# Reshaping a minibinder for a tail fiber assembly protein

The target, a tail fiber assembly protein from Morganellaceae, poses a problem of mixed chemistry. Its site combines exposed backbone, charged side chains and nonpolar patches across strands, loops and helices, so a binder must cover greasy surface without stranding polar groups. All structures and binding effects here are computed rather than measured, and may be mistaken.

Target sequence: MKYFKNNLHEVFAYESDGSQDAFIEDNLIEITEKEALKITNPQLSKTQLIGIADSQKAHFLIEASDKMAPYQDAVDLGIATDKELAQLNAWKQYRVDLNRIDIATAPDIAWPEKPE

Starting binder: SKEELKELIVEVAKEVIRDDENLSPELAEIIIDFIEENVDDFILLLDFDPEPSKKFVEALREELRKHHRVMSETGALFLLQRIVVKVNKEQ

Folding the sequences together gives this model.
């Protein structure tokens, strides 16, 4: 691939073999692959990364609570099977692990594995 | 309903993408059209599962290449995650 940019710092890519040269607008500036990758990989701020992680954590917590609810009902009624109790305990452990996640370490977060 | 969820996804995608100062209007519309055409696959992203997200990112980047546009894997992933976050909030 060969790479170009415009005056708005948008990056365009064309085949190196000349087959697409008719599509390359005259006002484009040829750049290296290294420059192209630098432009197309903008850094999100730490605040933006934490915001995404916070929403992921909130979603996982809601999902865990929804999965637990029927198992908790069975336990509360004293009719839970051994399988239902094991599932409840697995989801409880997952939720404990989630609540211990420090979202300030975003994007380098090791999310706990969901129970089966 | 599932149809209401699809409409919400497209509405939110338009809002997020068109308001992004780093995306030209032309690039924004290419991405919006792709999401609209593939909204059934976008639904799979709402649970933040890594495999559906990776597949959708790869498909989006392939579509952008057909338009001679480039977006990094990380940039595409974060744009999609911003949309997912907002859809899940409004759902």
């Amino acid at each position: 691939m060969k790479y170009f940019k415009n005056n708005l710092h948008e990056v365009f890519a064309y085949e190196s073999d000349g087959s697409q040269d008719a599509f390359i607008e005259d006002n484009l500036i040829e750049i290296t692959e290294k420059e192209a990758l630098k432009i197309t990989n903008p850094q999100l701020s730490k605040t933006q990364l934490i915001g995404i992680a916070d929403s992921q954590k909130a979603h996982f917590l809601i999902e865990a609570s929804d999965k637990m609810a029927p198992y908790q009902d069975a336990v509360d009624l004293g009719i839970a099977t051994d399988k239902e109790l094991a599932q409840l305990n697995a989801w409880k452990q997952y939720r404990v692990d989630l609540n211990r996640i420090d979202i300030a370490t975003a994007p380098d977060i090791a999310w706990p594995e969901k129970p089966e | 309903s599932k149809e209401e969820l699809k409409e919400l996804i497209v509405e939110v995608a338009k809002e997020v993408i068109r308001d992004d100062e780093n995306l030209s209007p032309e690039l924004a519309e290419i991405i919006i059209d792709f999401i609209e055409e593939n909204v059934d696959d976008f639904i799979l992203l709402l649970d933040f599962d890594p495999e559906p997200s990776k597949k959708f990112v790869e498909a989006l980047r392939e579509e952008l290449r057909k338009h001679h546009r480039v977006m990094s894997e990380t940039g595409a992933l974060f744009l999609l995650q911003r949309i997912v976050v907002k859809v899940n909030k409004e759902q």

Each mutant is made from, and compared with, the best design so far, called the working design.

## N88L

What does N88L do in the binder's fourth helix? It leaves predicted affinity about the same. Asn88 only grazes target His59, and leucine finds no lasting partner, so the working design keeps asparagine.

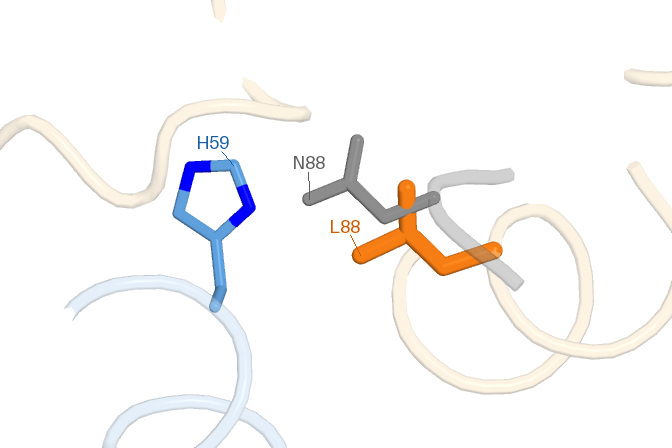
N88L near target His59, with the old side chain gray, the new one orange and target residues blue. Each close-up shows one of several predicted models, with close polar atoms joined by dashes; some don't hold up in repeat predictions, and the text doesn't count them.

## H68M, T74H and Q81I

How do H68M, T74H and Q81I fare together? They are predicted to be severely damaging and are dropped. Originally, binder loop residue His68 hydrogen-bonds to the backbone of target Ala13 and lies against Tyr14. In the fourth helix, Thr74 brushes target Asn41 and Gln81 meets target Ile52. The mutant has no reliable modelled placement, and no single swap can be blamed.

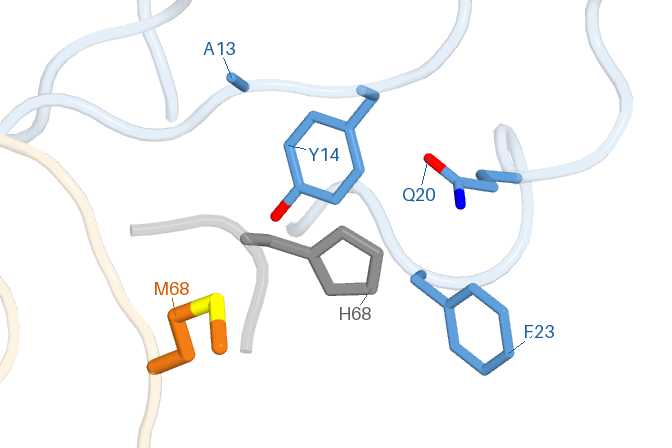
H68M laid onto the earlier pose, near target Ala13 and Tyr14.

## V70I

What follows from adding one carbon with V70I? It is expected to reduce affinity sharply. Binder loop residue Val70 nestles among target Tyr3, Val11, Ala13 and Thr40, whereas the mutant cannot be placed with confidence. The space probably has little room to spare, and valine stays.

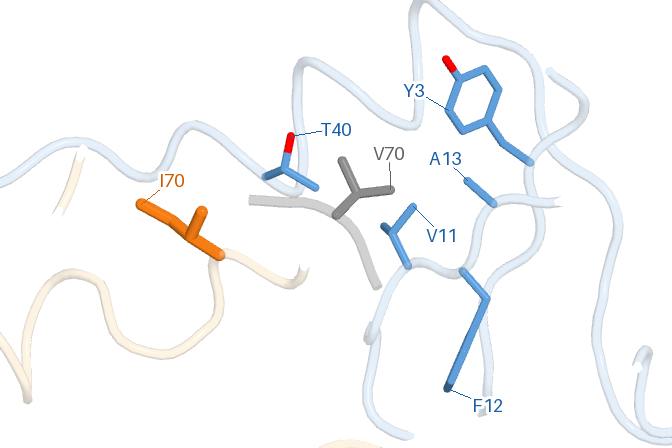
V70I laid onto the earlier pose, among target Tyr3, Val11, Ala13 and Thr40.

## R69M

What happens when R69M removes a charge from this loop? The swap is predicted to be tolerated, without gain. Methionine loses arginine's salt bridge to target Glu10 but still rests on Phe12. Binder Val70 gains a backbone hydrogen bond to target Val11 and contact with Phe12, perhaps compensating. Arg69 is retained.

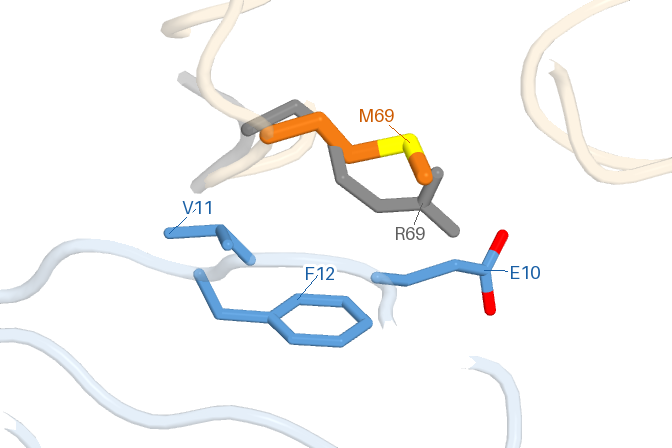
R69M beside target Glu10, Val11 and Phe12.

## Q81L

How does Q81L perform in the fourth helix? This mutant is a better predicted binder and becomes the working design. Both side chains lie against target Ile52, but leucine offers it hydrocarbon in place of a polar amide, probably a better match.

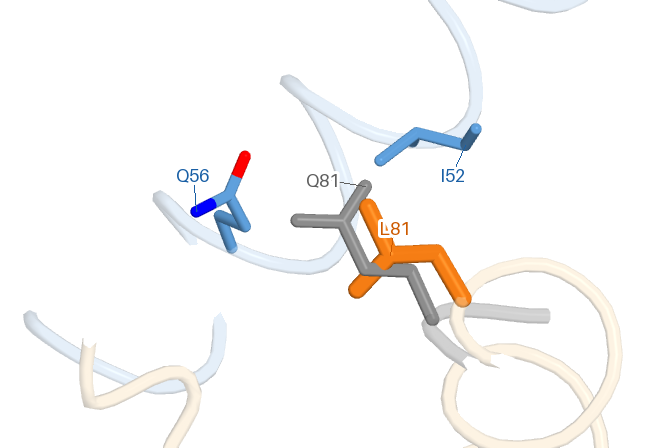
Q81L beside target Ile52 and Gln56.

## R82L

What does R82L do one position along? It is expected to enhance affinity greatly and is carried forward. Arginine has no stable partner, while leucine reaches target Leu44. Binder Phe78 shifts from target Leu44 and Ile52 toward Pro107. Replacing an unpaired charge with hydrocarbon plausibly suits this nonpolar patch.

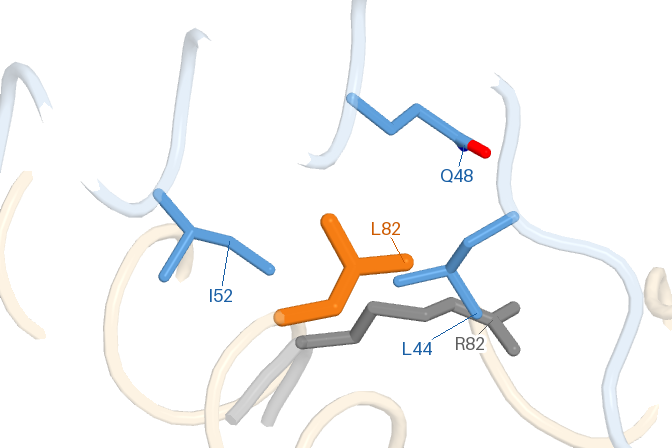
R82L near target Leu44, Gln48 and Ile52.

## N22K and L27S

What comes of pairing N22K with L27S? The pair is computed to be unfavorable and is set aside. Binder loop residue Asn22 hydrogen-bonds to target Gln43 and the Asn41 backbone, whereas lysine merely skims target Leu8 and Glu10. In the second helix, Ser27 replaces leucine's faint touch on target Thr40 with a hydrogen bond to Glu10. That may not repay the lost bonds, especially as binder Leu82 also leaves target Leu44.

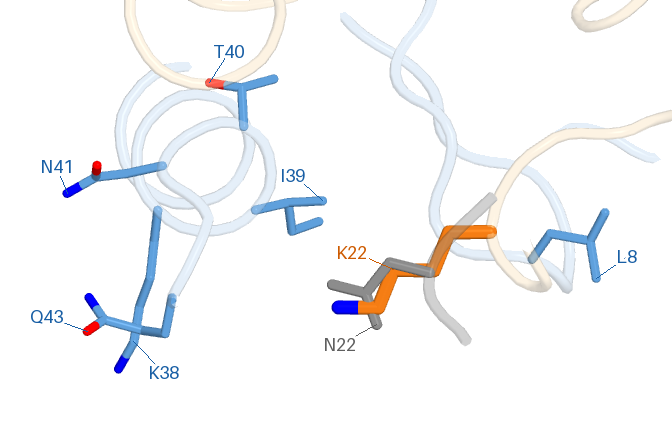
N22K near target Leu8, Asn41 and Gln43.

## H68G

What if H68G removes a side chain altogether? Predicted affinity hardly moves. Glycine gives up histidine's contact with target Tyr14 but preserves the backbone-to-backbone hydrogen bond with Ala13. This suggests that the ring is dispensable, though the working design keeps it.

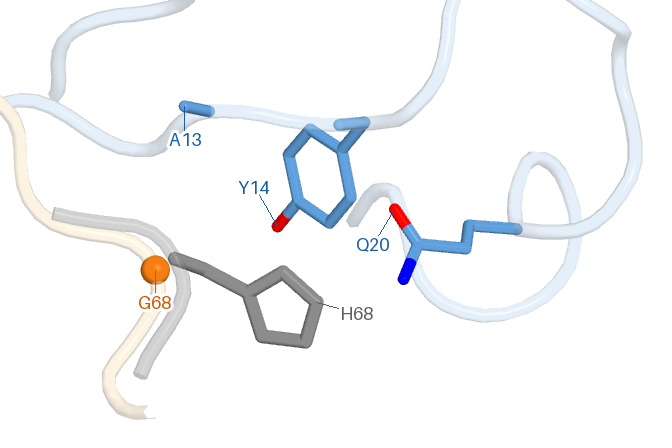
H68G beside target Ala13 and Tyr14.

## F48L

How does the binder respond to F48L? The swap is computed to be highly unfavorable. Binder loop residue Phe48 spreads across Ser55, Gln56, His59 and Phe60 on a target helix, and with leucine no dependable pose emerges. A shorter, branched side chain may cover this surface poorly. Phenylalanine stays.

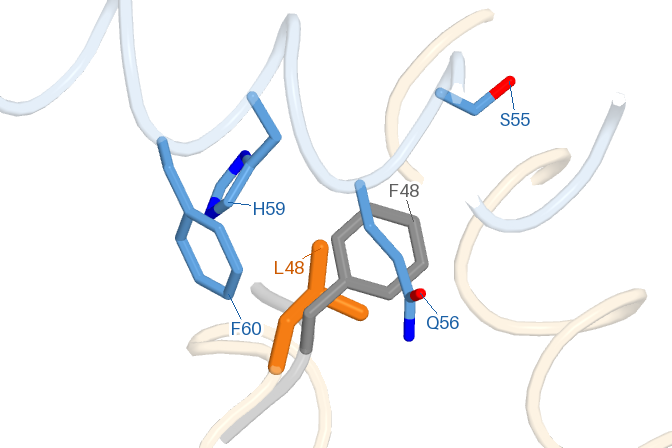
F48L by target Ser55, Gln56, His59 and Phe60.

## L46M and F48M

What about two methionines, L46M and F48M? Together they are predicted to be roughly neutral and are not adopted. Binder Met48 retains target Ser55, Gln56 and His59 but misses Phe60; its length and flexibility may let it stand in for the ring. In the second helix, Met46 loses leucine's slight contact with target His59. Binder Asp49 exchanges its salt bridge to target Lys114 for a hydrogen bond to His59.

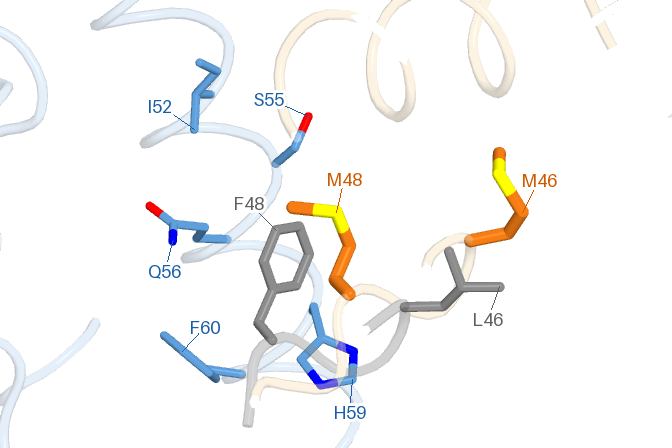
F48M and L46M near target Ser55, Gln56, His59 and Phe60.

## L23V and F48Y

Where do L23V and F48Y leave the design? They yield a poorer predicted binder and are discarded. Binder Tyr48 keeps phenylalanine's partners and adds a hydrogen bond to target Ser55, while loop residue Val23 loses leucine's marginal contacts with target Thr40 and Pro42. These contacts do not readily explain the decline.

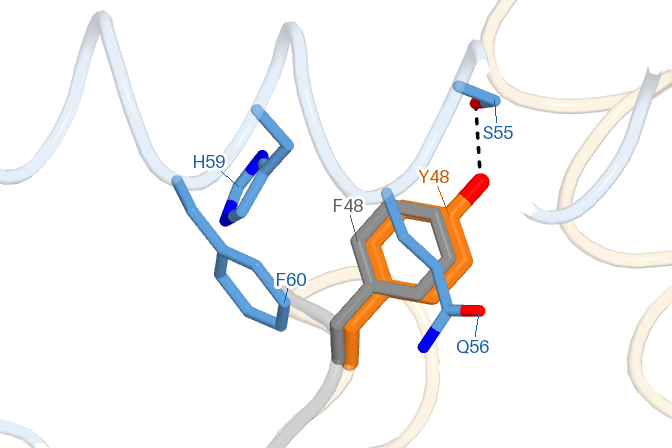
F48Y against target Ser55, Gln56, His59 and Phe60.

## F48L, G75Y and F78I

How does F48L fare alongside G75Y and F78I? The trio is expected to reduce affinity steeply and is rejected. Binder Leu48 reaches only target His59 and Phe60. In the fourth helix, Tyr75 leans on target Pro42, which glycine only brushed, and Ile78 meets target Leu44 instead of Leu49 and Pro107. Binder Asp47 and Leu82 also lose target His59 and Leu44, respectively. F48L is suspect from its solo result, but the others may contribute.

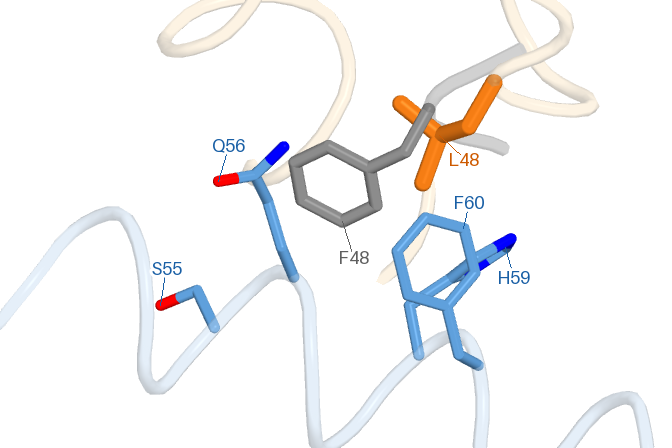
F48L from the triple mutant, near target Ser55, Gln56, His59 and Phe60.

## R69E

What does reversing a charge with R69E do? It is predicted to be damaging, so arginine remains. Glutamate loses the contact with target Phe12 and scarcely reaches Val11 and Ala13, while binder Ser24 loses its hydrogen bond to target Glu10. Since neutral methionine is tolerated in the model, repulsion from Glu10 or poorer coverage of Phe12 is a plausible cause.

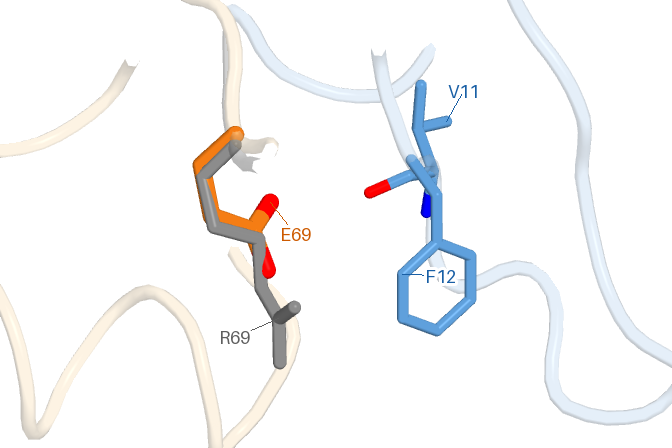
R69E near target Val11 and Phe12.

## M71D

How does M71D affect the same loop? The mutant is a much poorer predicted binder and is dropped. Binder Met71 rests against target Pro42, but aspartate leaves the complex without a trustworthy pose. A carboxylate is probably costly to strip of water beside proline's nonpolar ring.

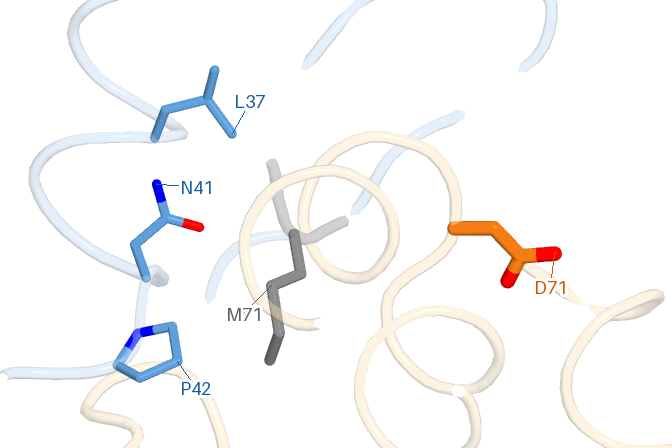
M71D laid onto the earlier pose, near target Leu37, Asn41 and Pro42.

## M71L and V85A

What is the effect of M71L with V85A? The pair is predicted to be advantageous and joins the working design. Binder Leu71 preserves the contact with target Pro42. In the fourth helix, Ala85 keeps valine's contact with target Ile52 but releases Ser55, and binder Leu82 now reaches Ile52 too. Alanine favors helices and may let this one settle better, though neither swap is tested alone.

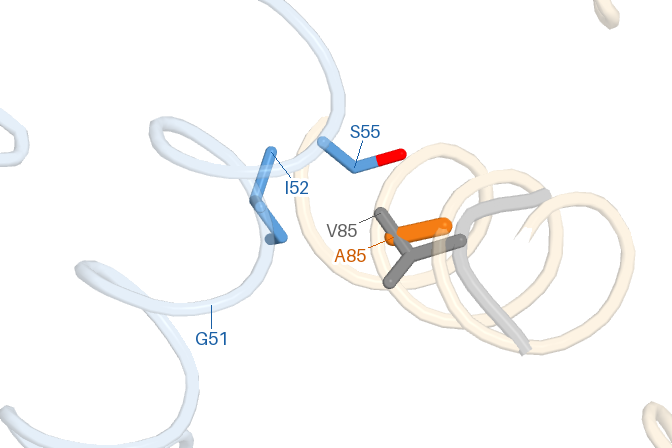
V85A near target Gly51, Ile52 and Ser55.

## F48Y

How does F48Y behave on its own? It is expected to reduce affinity drastically, and phenylalanine is kept. The binder's ring normally covers target Ser55, Gln56, His59 and Phe60, but with tyrosine the binding pose is uncertain. The hydroxyl may be awkward to accommodate, even though it finds a hydrogen bond in the earlier mutant with L23V.

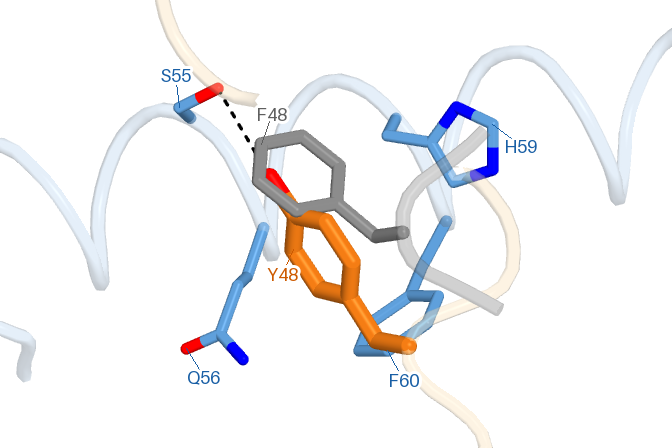
F48Y by target Ser55, Gln56, His59 and Phe60.

## E21P, L71M and L81Q

What results from E21P, L71M and L81Q? The combination is computed to be strongly unfavorable and is not kept. Binder loop residue Pro21 loses glutamate's light touch on target Gln43, and neighboring Asp20 and Asn22 lose hydrogen bonds to the target backbone, perhaps because proline constrains the loop. Binder Met71 slips from target Pro42 toward Thr40. Gln81 still meets target Ile52, but undoes a swap predicted to help.

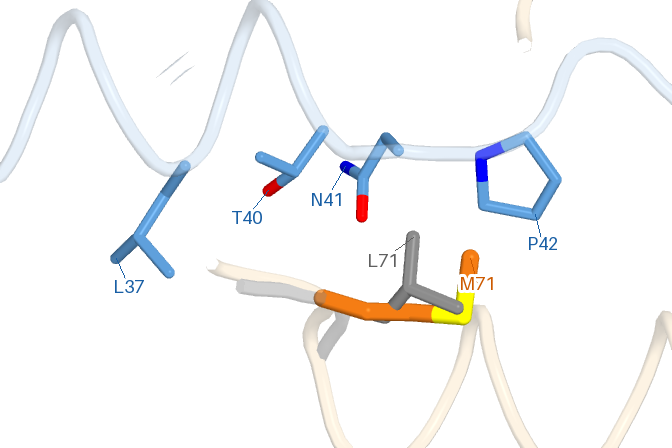
L71M near target Thr40, Asn41 and Pro42.

## D47T, L79F and A85K

How do D47T, L79F and A85K work together? They make a far poorer predicted binder and are left behind. Binder loop residue Thr47 keeps aspartate's contacts with target His59, and fourth-helix Phe79, like leucine, touches target Pro42. Binder Lys85 extends beyond target Ile52 to Gly51 and Ser55, yet binder Asp20 and Asn22 again lose hydrogen bonds to the target backbone. Added bulk may shift the binder, but the culprit is unresolved.

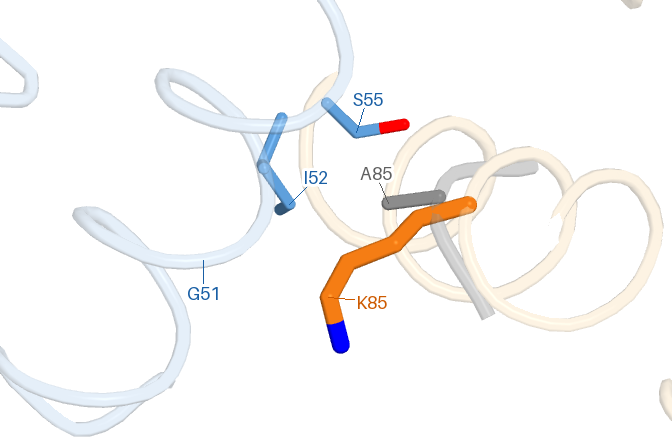
A85K against target Gly51, Ile52 and Ser55.

## D20E, L23I and L71V

What do the conservative loop swaps D20E, L23I and L71V produce? They are expected to enhance affinity and are adopted. The longer binder Glu20 hydrogen-bonds to target Gln48, relinquishing Pro42 and the Gln43 backbone. Binder Ile23 maintains contact with target Pro42, while Val71 only grazes it. Binder Asn22 switches from the backbone of target Asn41 to that of Gln43, and binder Ser24 gains hydrogen bonds to target Glu10. The rearranged network may explain the gain, which belongs to the trio.

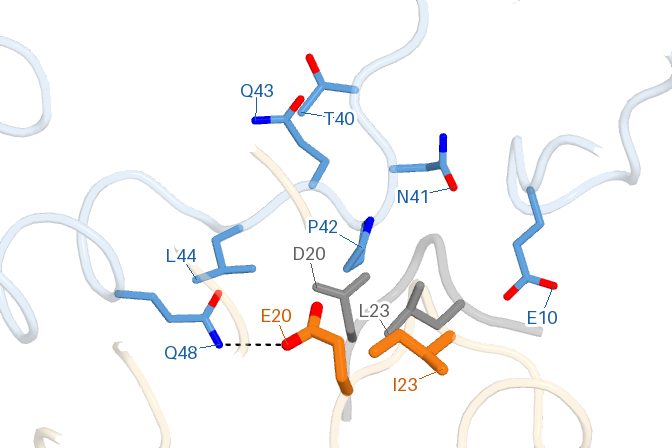
D20E and L23I near target Glu10, Pro42, Gln43 and Gln48.

## What this target wants

The best design overall carries D20E, L23I, M71V, Q81L, R82L and V85A. It has a confidently modelled interface and is a far better predicted binder than the start.

Final binder: SKEELKELIVEVAKEVIRDEENISPELAEIIIDFIEENVDDFILLLDFDPEPSKKFVEALREELRKHHRVVSETGALFLLLLIVAKVNKEQ

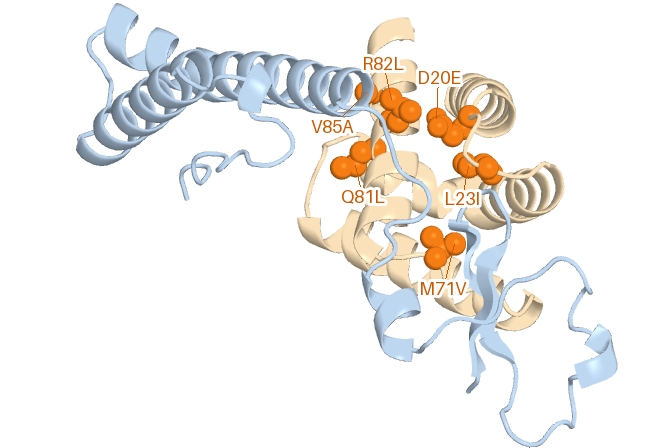
The final complex, with the target pale blue, the binder pale orange and side chains that differ from the start as orange spheres.

The predictions favor a nonpolar face on the binder's fourth helix, where Phe78, Leu79, Leu81 and Leu82 cover target Pro42, Leu44, Leu49, Ile52 and Pro107. The two new leucines have the clearest individual support. Alanine at binder position 85 is favored only as part of a pair.

In the binder's loops, the predictions favor phenylalanine at 48 against target His59 and Phe60, with methionine tolerated alongside L46M. They also favor compact valine at 70, a nonpolar residue at 71, and arginine or methionine at 69 over target Phe12. Binder Glu20, Asn22 and Ser24 supply hydrogen bonds, while positions 68, 70 and 72 pair with the target backbone.

The modelled results argue against leucine or tyrosine at binder position 48, isoleucine at 70, acidic side chains at 69 or 71, and a return to glutamine at 81 or arginine at 82.